Engineer: An isoleucine flanked by two acidic residues sits in a loop of our target, an archaeal SprT-like domain-containing protein.

The target sequence: MVSTIDYDKYLAKKAASLIRENFQERGVTNLLVVKWGGKWARKLGHIKPLKNNKNSDVEFGSIIEINSLLKDIEVPEYVLDYVLMHELTHYFQGFGSNHERKAKHPHRGGLVDKEIERLGWAEIMKNSEKWLKQNWPKILEKNGKSIYVKPRKFKRKKIKLIKLFDWF

The starting nanobody, numbered sequentially along its chain: QVQLVESGGGLVQPGRSLRLSCAASGYTVGFNSEAWYRQAPGKQRELVASIDIYGRTDYADSVKGRFTISRDNGKNTVYLQMNSLKPEDTAVYYCNVPRRDYWGQGTQVTVSS

Predicted structure:
Amino acid sequence: MVSTIDYDKYLAKKAASLIRENFQERGVTNLLVVKWGGKWARKLGHIKPLKNNKNSDVEFGSIIEINSLLKDIEVPEYVLDYVLMHELTHYFQGFGSNHERKAKHPHRGGLVDKEIERLGWAEIMKNSEKWLKQNWPKILEKNGKSIYVKPRKFKRKKIKLIKLFDWF
Amino acid sequence: QVQLVESGGGLVQPGRSLRLSCAASGYTVGFNSEAWYRQAPGKQRELVASIDIYGRTDYADSVKGRFTISRDNGKNTVYLQMNSLKPEDTAVYYCNVPRRDYWGQGTQVTVSS
């Protein structure tokens, strides 16, 4: 018998497992919601305060939304794991959550990448970024989308860096 | 369309071995966790073995040390090696991809004298 998958429960279960395995000593301290978000060309996920009837602040809750294009079965599961780990790292560094903020800006000084590396995820991060660079355009094309990259008009040496995704 | 096709089941005597195969199409083996479940008549379907994309395996207590899950990405196939079979292992065995809840049609394993 074949049953219909509950994608929301699948994602929440995966996030809970990742928290247990990688952040157990930190603890989840507000209402944390993890769900699928939109189909975004240049954003893999983000975290923000969860709104309620009285106010919208991190003391009540946080919401992590993951790009629903990552549901595609051709996306390796380690890519989804990595994207979740990235947003969970933001959560535990105090961005969009009630944990102590570790920096003024979410990506200052490579703080997320360093933490992911410290947690033992360096190889998964490397493989995920490589896979996304090579395959994300195909996922977008299947969904009638494309990556727009503005032409660089600067002649500076720094033009070799191309930001593929917005991490929020 | 994703298809998972199990094979390798049959009737065997206790103490013998069988190797089940799950050939996949429309889906790349190794890109997701894969699992084997079994269901005996009148019983609930139970997890037998799983393998994640990092190669980590997990087994039901009743089969630990006797069964081994593996995959061959080049053949796009998942395997279950079943050694030291017991009558209690009699069931329909199903291949599964938990992320998308894909299931095969099942293959019957009967362990009997």

What are we judging by?

Analyst: Structures and outcomes are computed, not measured, with each binding change reflecting how a structure prediction model rates that variant's interface.

Engineer: What does Thr28Pro + Ile53Ala do, in the nanobody's CDR1 and CDR2?

Analyst: Neither old residue has known contacts, because the model cannot reliably place the starting design. The variant is predicted to bind worse. Its placement is also uncertain, so contacts offer no explanation.

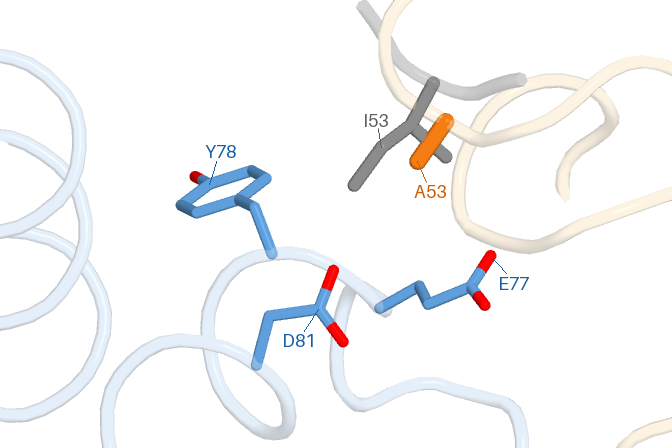
Ile53Ala near target Glu77, Tyr78 and Asp81, with the old side chain gray, the new one orange and target residues blue. In every panel, a dashed line is a polar contact in that particular model; a bond that most other predictions lack is treated as absent in the text.

Engineer: And Ser33Ile + Tyr54Arg, in the same loops?

Analyst: Again the original contacts are unknown. The pair is inferior by the score, with no dependable pose to show why.

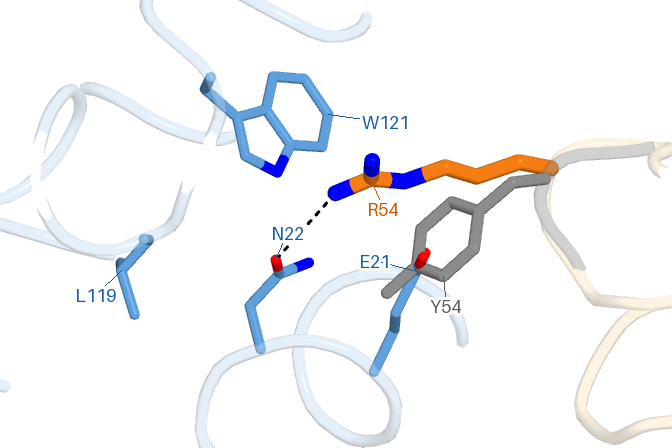
Tyr54Arg near target Glu21 and Trp121, with the old binder laid onto the new pose.

Engineer: What about Phe31Tyr + Asn32Lys in CDR1?

Analyst: These neighbors have no established partners either. Adding a hydroxyl and a positive charge is predicted to diminish binding, and the pose stays unresolved.

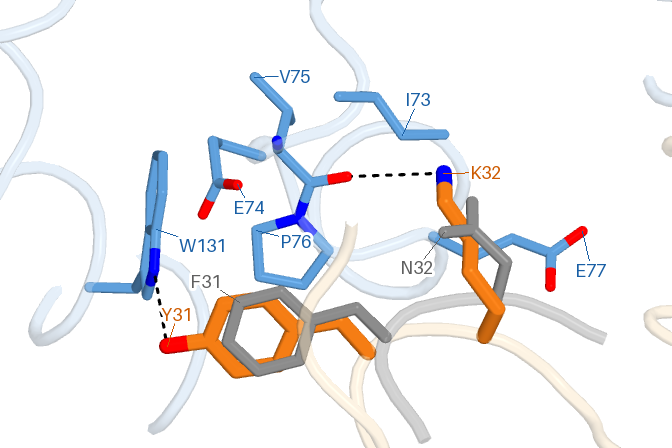
Phe31Tyr + Asn32Lys beside target residues Ile73 through Glu77.

Engineer: Tyr27Pro, also in CDR1?

Analyst: The tyrosine's contacts are undetermined. Predicted binding is about the same, and the proline finds no consistent partner. The starting design remains the baseline.

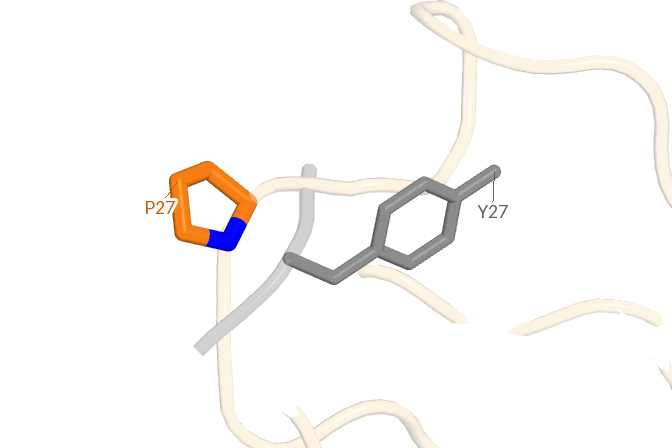
Tyr27Pro, with the old binder laid onto the new pose and no target residue close enough to draw.

Engineer: How does Arg100Gly fare in CDR3?

Analyst: The arginine has no reliable position against the target. The variant is predicted to bind more tightly and becomes the baseline. Gly100 only grazes target Ile5 and Tyr7, so the gain may come from shedding bulk or letting the loop bend.

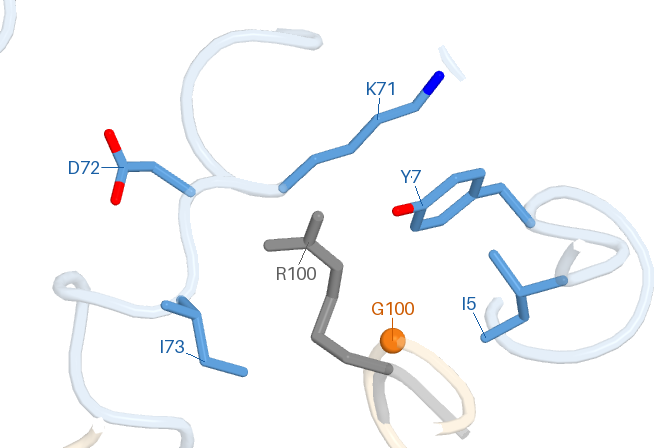
Arg100Gly near target Ile5, Tyr7 and Ile73.

Engineer: From there, Phe31Met + Arg99Ser?

Analyst: Phe31 rests on target Glu74 and Pro76, with a backbone-to-backbone hydrogen bond to Glu77. CDR3's Arg99 lies against target Tyr10 and Ile73 and hydrogen-bonds to the backbone of Leu70, Asp72 and Val75. The variant is predicted to bind far more weakly, and the pose becomes uncertain. Serine is probably too short to replace arginine's network, though the methionine may contribute.

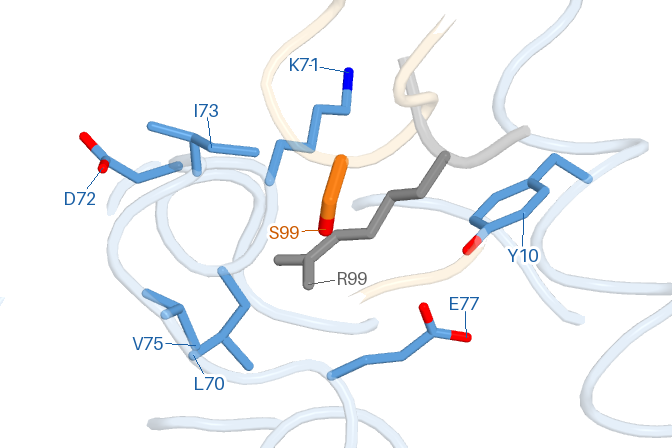
Arg99Ser near target Tyr10, Leu70, Asp72 and Val75.

Engineer: Gly100Thr + Asp101Glu, along CDR3?

Analyst: Gly100 brushes target Ile5 and Tyr7, while Asp101 leans on Ile5. The pair is inferior by the score and leaves no trustworthy pose. Threonine might restrict a loop that needs glycine's freedom, but the longer acid could also be responsible.

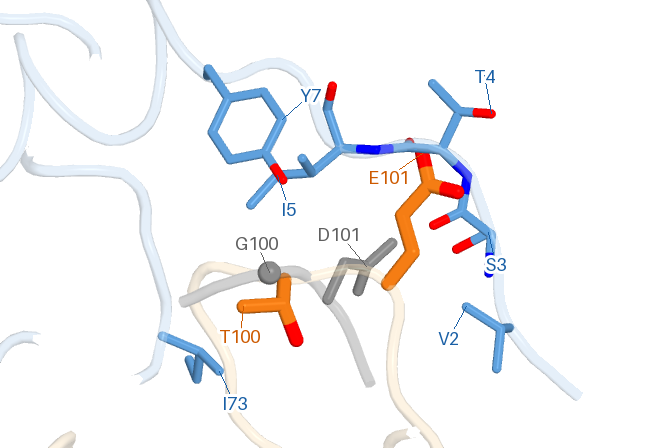
Gly100Thr + Asp101Glu near target Ile5 and Tyr7, with the variant laid onto the earlier design's pose.

Engineer: What happens with Asn32His + Asp101Phe?

Analyst: Asn32 only skims target Ile73 and Glu77, and Asp101 sits against Ile5. This variant is predicted to bind far better and takes over as baseline. His32 hydrogen-bonds to the backbone of target Ile73 and contacts Ile73, Pro76 and Glu77. Phe101 settles against target Val2, Asp6, Tyr7 and Tyr10, a largely hydrophobic patch that plausibly suits a ring better than a charge. Some contacts shift elsewhere, including binder Tyr54 leaving target Tyr78, and neither mutation can take sole credit.

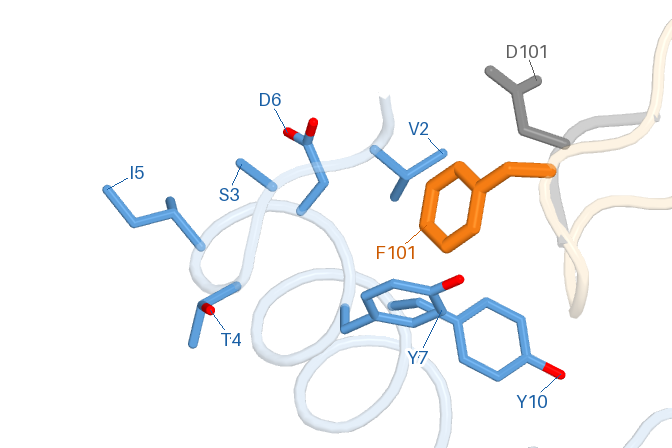
Asp101Phe near target Val2, Asp6, Tyr7 and Tyr10.

Engineer: Arg56His, in CDR2?

Analyst: Arg56 forms a salt bridge with target Glu21. Predicted binding is essentially unchanged, so the baseline stays. Histidine makes no lasting contact, suggesting that the bridge adds little.

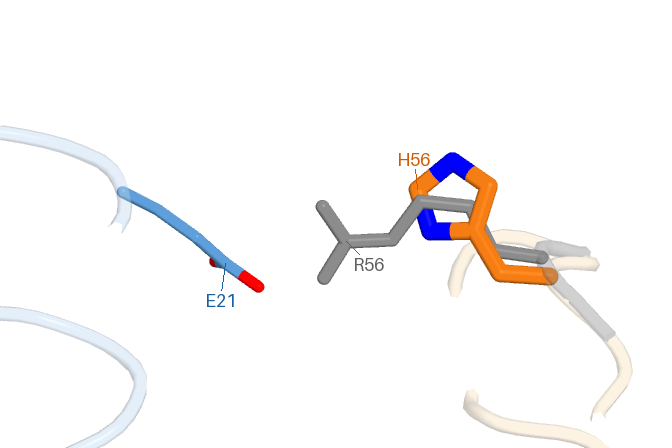
Arg56His near target Glu21.

Engineer: And Ile53Tyr + Arg99Glu?

Analyst: Ile53 touches target Glu77 and Tyr78. Arg99 lies on target Tyr10 and holds its three backbone partners. The combination is predicted to bind much worse. Tyr53 keeps those contacts and adds a hydrogen bond to target Asp81. Glu99 still reaches Tyr10, but loses the backbone bonds and brings negative charge close to target Glu77, while binder Ser33 loses a bond to that residue. The charge reversal is the likelier cause.

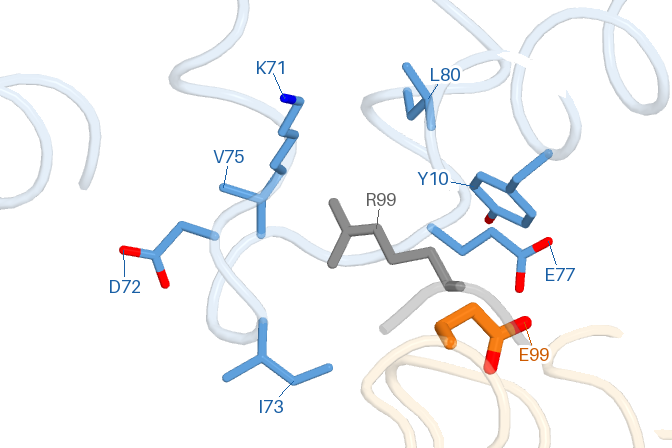
Arg99Glu near target Tyr10, Asp72, Val75 and Glu77.

Engineer: What about Glu34Gln + Ile53Ala?

Analyst: CDR1's Glu34 has no regular partner, and Ile53 contacts target Glu77 and Tyr78. The pair is predicted to boost binding and is carried forward. Gln34 still makes no steady contact. Ala53 keeps only Glu77, while binder Phe31 and Tyr54 now reach target Tyr78. Alanine may make room for those rings, and glutamine may ease repulsion from this acidic surface. Their shares are unclear, and Ile53Ala was also in the first round's lower-scoring pair, so context may matter.

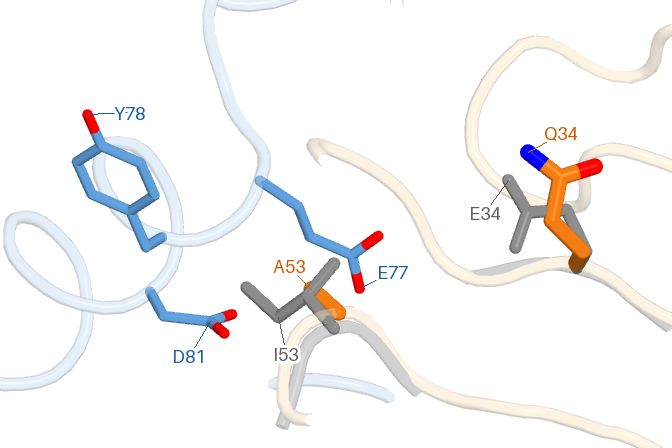
Glu34Gln + Ile53Ala, with target Glu77, Tyr78 and Asp81 drawn.

Engineer: How does Phe31Tyr do alone?

Analyst: Phe31 now lies on target Pro76 and Tyr78, with its backbone bonded to Glu77. The score is about level, and the baseline holds. Tyrosine keeps the same contacts, so its hydroxyl apparently adds nothing.

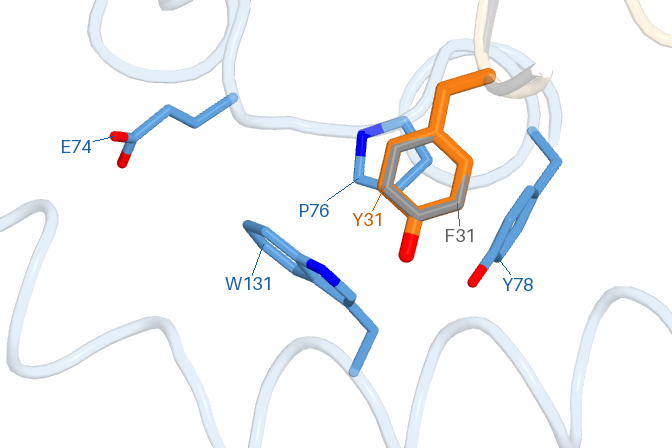
Phe31Tyr near target Pro76 and Tyr78.

Engineer: Phe31Ile + Pro98Asp?

Analyst: Phe31 has those same partners, and CDR3's Pro98 just grazes target Tyr10. Predicted binding hardly moves, leaving the baseline in place. Ile31 keeps Pro76 and the backbone bond but loses Tyr78, while Asp98 sits more fully against Tyr10. Either both changes are minor or they cancel.

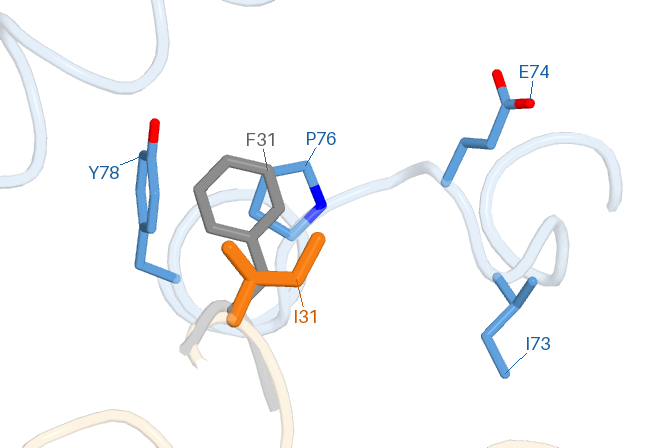
Phe31Ile near target Pro76 and Tyr78.

Engineer: What does Tyr54Arg + Tyr102Asp do?

Analyst: Tyr54 lies against target Tyr78 and Ile124 and hydrogen-bonds to Asp81. CDR3's Tyr102 covers target Ile73. The variant is far inferior by the score. Arg54 only brushes target Glu21 and Ile124, Asp102 has no stable contact, and binder Phe101 slips off target Val2 and Asp6. Charged side chains probably substitute poorly for rings on these hydrophobic partners, though the two effects are not separated.

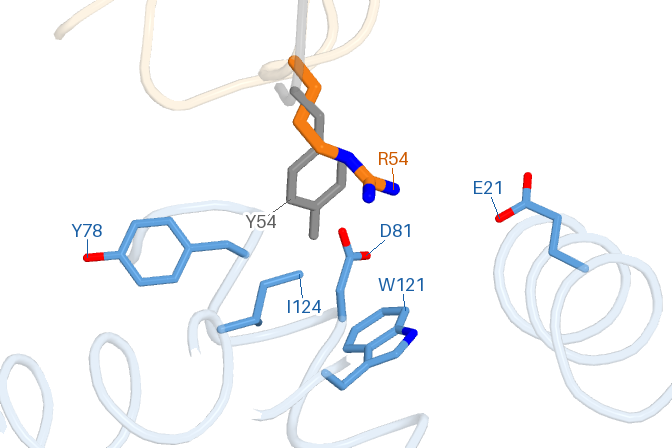
Tyr54Arg near target Glu21, Tyr78, Asp81 and Ile124.

Engineer: And Arg56Tyr + Pro98Ile?

Analyst: In this baseline, Arg56 only skims target Glu21, as Pro98 does Tyr10. The pair is predicted to bind more weakly. Neither replacement holds a contact, and losing such light touches does not readily explain the drop.

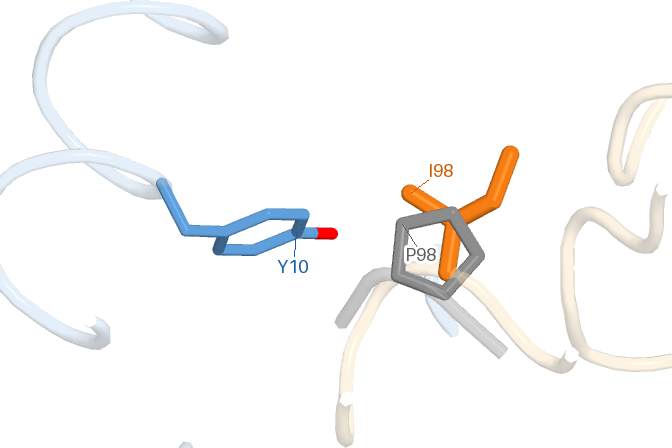
Pro98Ile near target Tyr10.

Engineer: How about Phe31Gly?

Analyst: The ring being removed rests on target Pro76 and Tyr78, beside the backbone bond to Glu77. The mutation is predicted to diminish binding. That bond survives but both packing contacts vanish, suggesting that a side chain is useful here. Glycine may also loosen the loop.

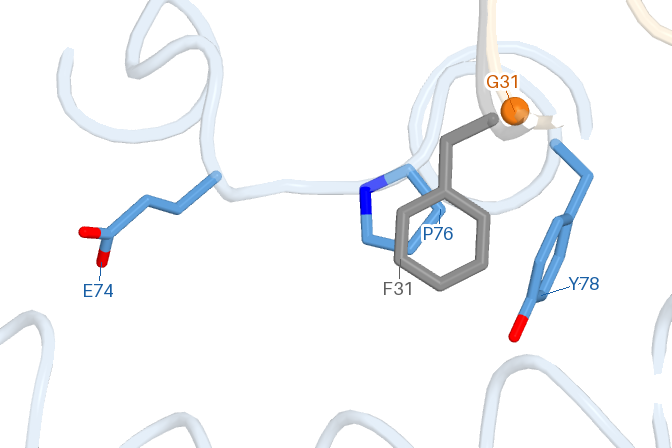
Phe31Gly near target Glu74, Pro76 and Tyr78.

Engineer: And Phe31Ile by itself?

Analyst: Phe31 again starts on target Pro76 and Tyr78, bonded to Glu77. Predicted binding stays about the same. Isoleucine keeps Pro76 and the bond, so covering that proline seems to matter more than reaching Tyr78. This also suggests that Pro98Asp was roughly neutral.

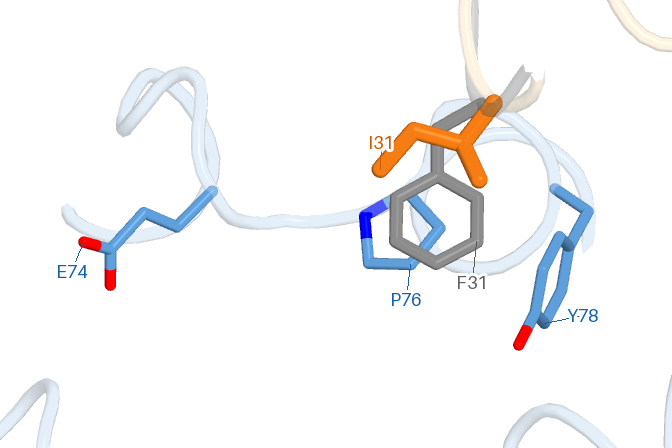
Phe31Ile beside target Glu74, Pro76 and Tyr78.

Engineer: Which design comes out best?

Analyst: The baseline carrying Asn32His + Glu34Gln + Ile53Ala + Arg100Gly + Asp101Phe. It has a confidently modelled interface and is predicted to bind far better than the start.

Its sequence: QVQLVESGGGLVQPGRSLRLSCAASGYTVGFHSQAWYRQAPGKQRELVASIDAYGRTDYADSVKGRFTISRDNGKNTVYLQMNSLKPEDTAVYYCNVPRGFYWGQGTQVTVSS

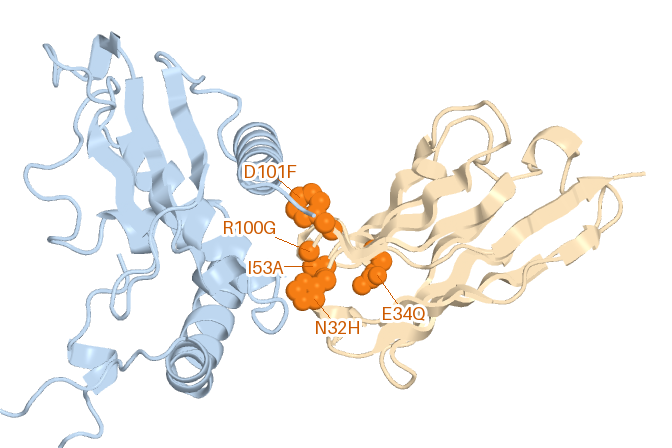
The whole final complex, with the target pale blue, the binder pale orange and side chains that differ from the start as orange spheres.

Engineer: So what does this target want from a binder?

Analyst: The predictions favor hydrogen bonds to its loop backbone, surrounded by aromatic packing. Binder Arg99 supplies a long, positive donor for target Leu70, Asp72 and Val75. His32 bonds to the backbone of target Ile73, which binder Tyr27 and Tyr102 also cover, and Ser33 bonds to target Glu77. On the flanks, binder Phe101 meets the patch around target Tyr7 and Tyr10, while Tyr54 combines packing on target Tyr78 and Ile124 with a bond to Asp81.

Binder position 31 needs enough hydrophobic bulk to cover target Pro76, and Phe, Tyr or Ile serves. The predictions also favor glycine at 100 and, as a pair, neutral Gln34 with small Ala53. They argue against glycine at 31 and, on the evidence of paired mutations, against shortening Arg99, reversing its charge, or trading the tyrosines at 54 and 102 for charged residues.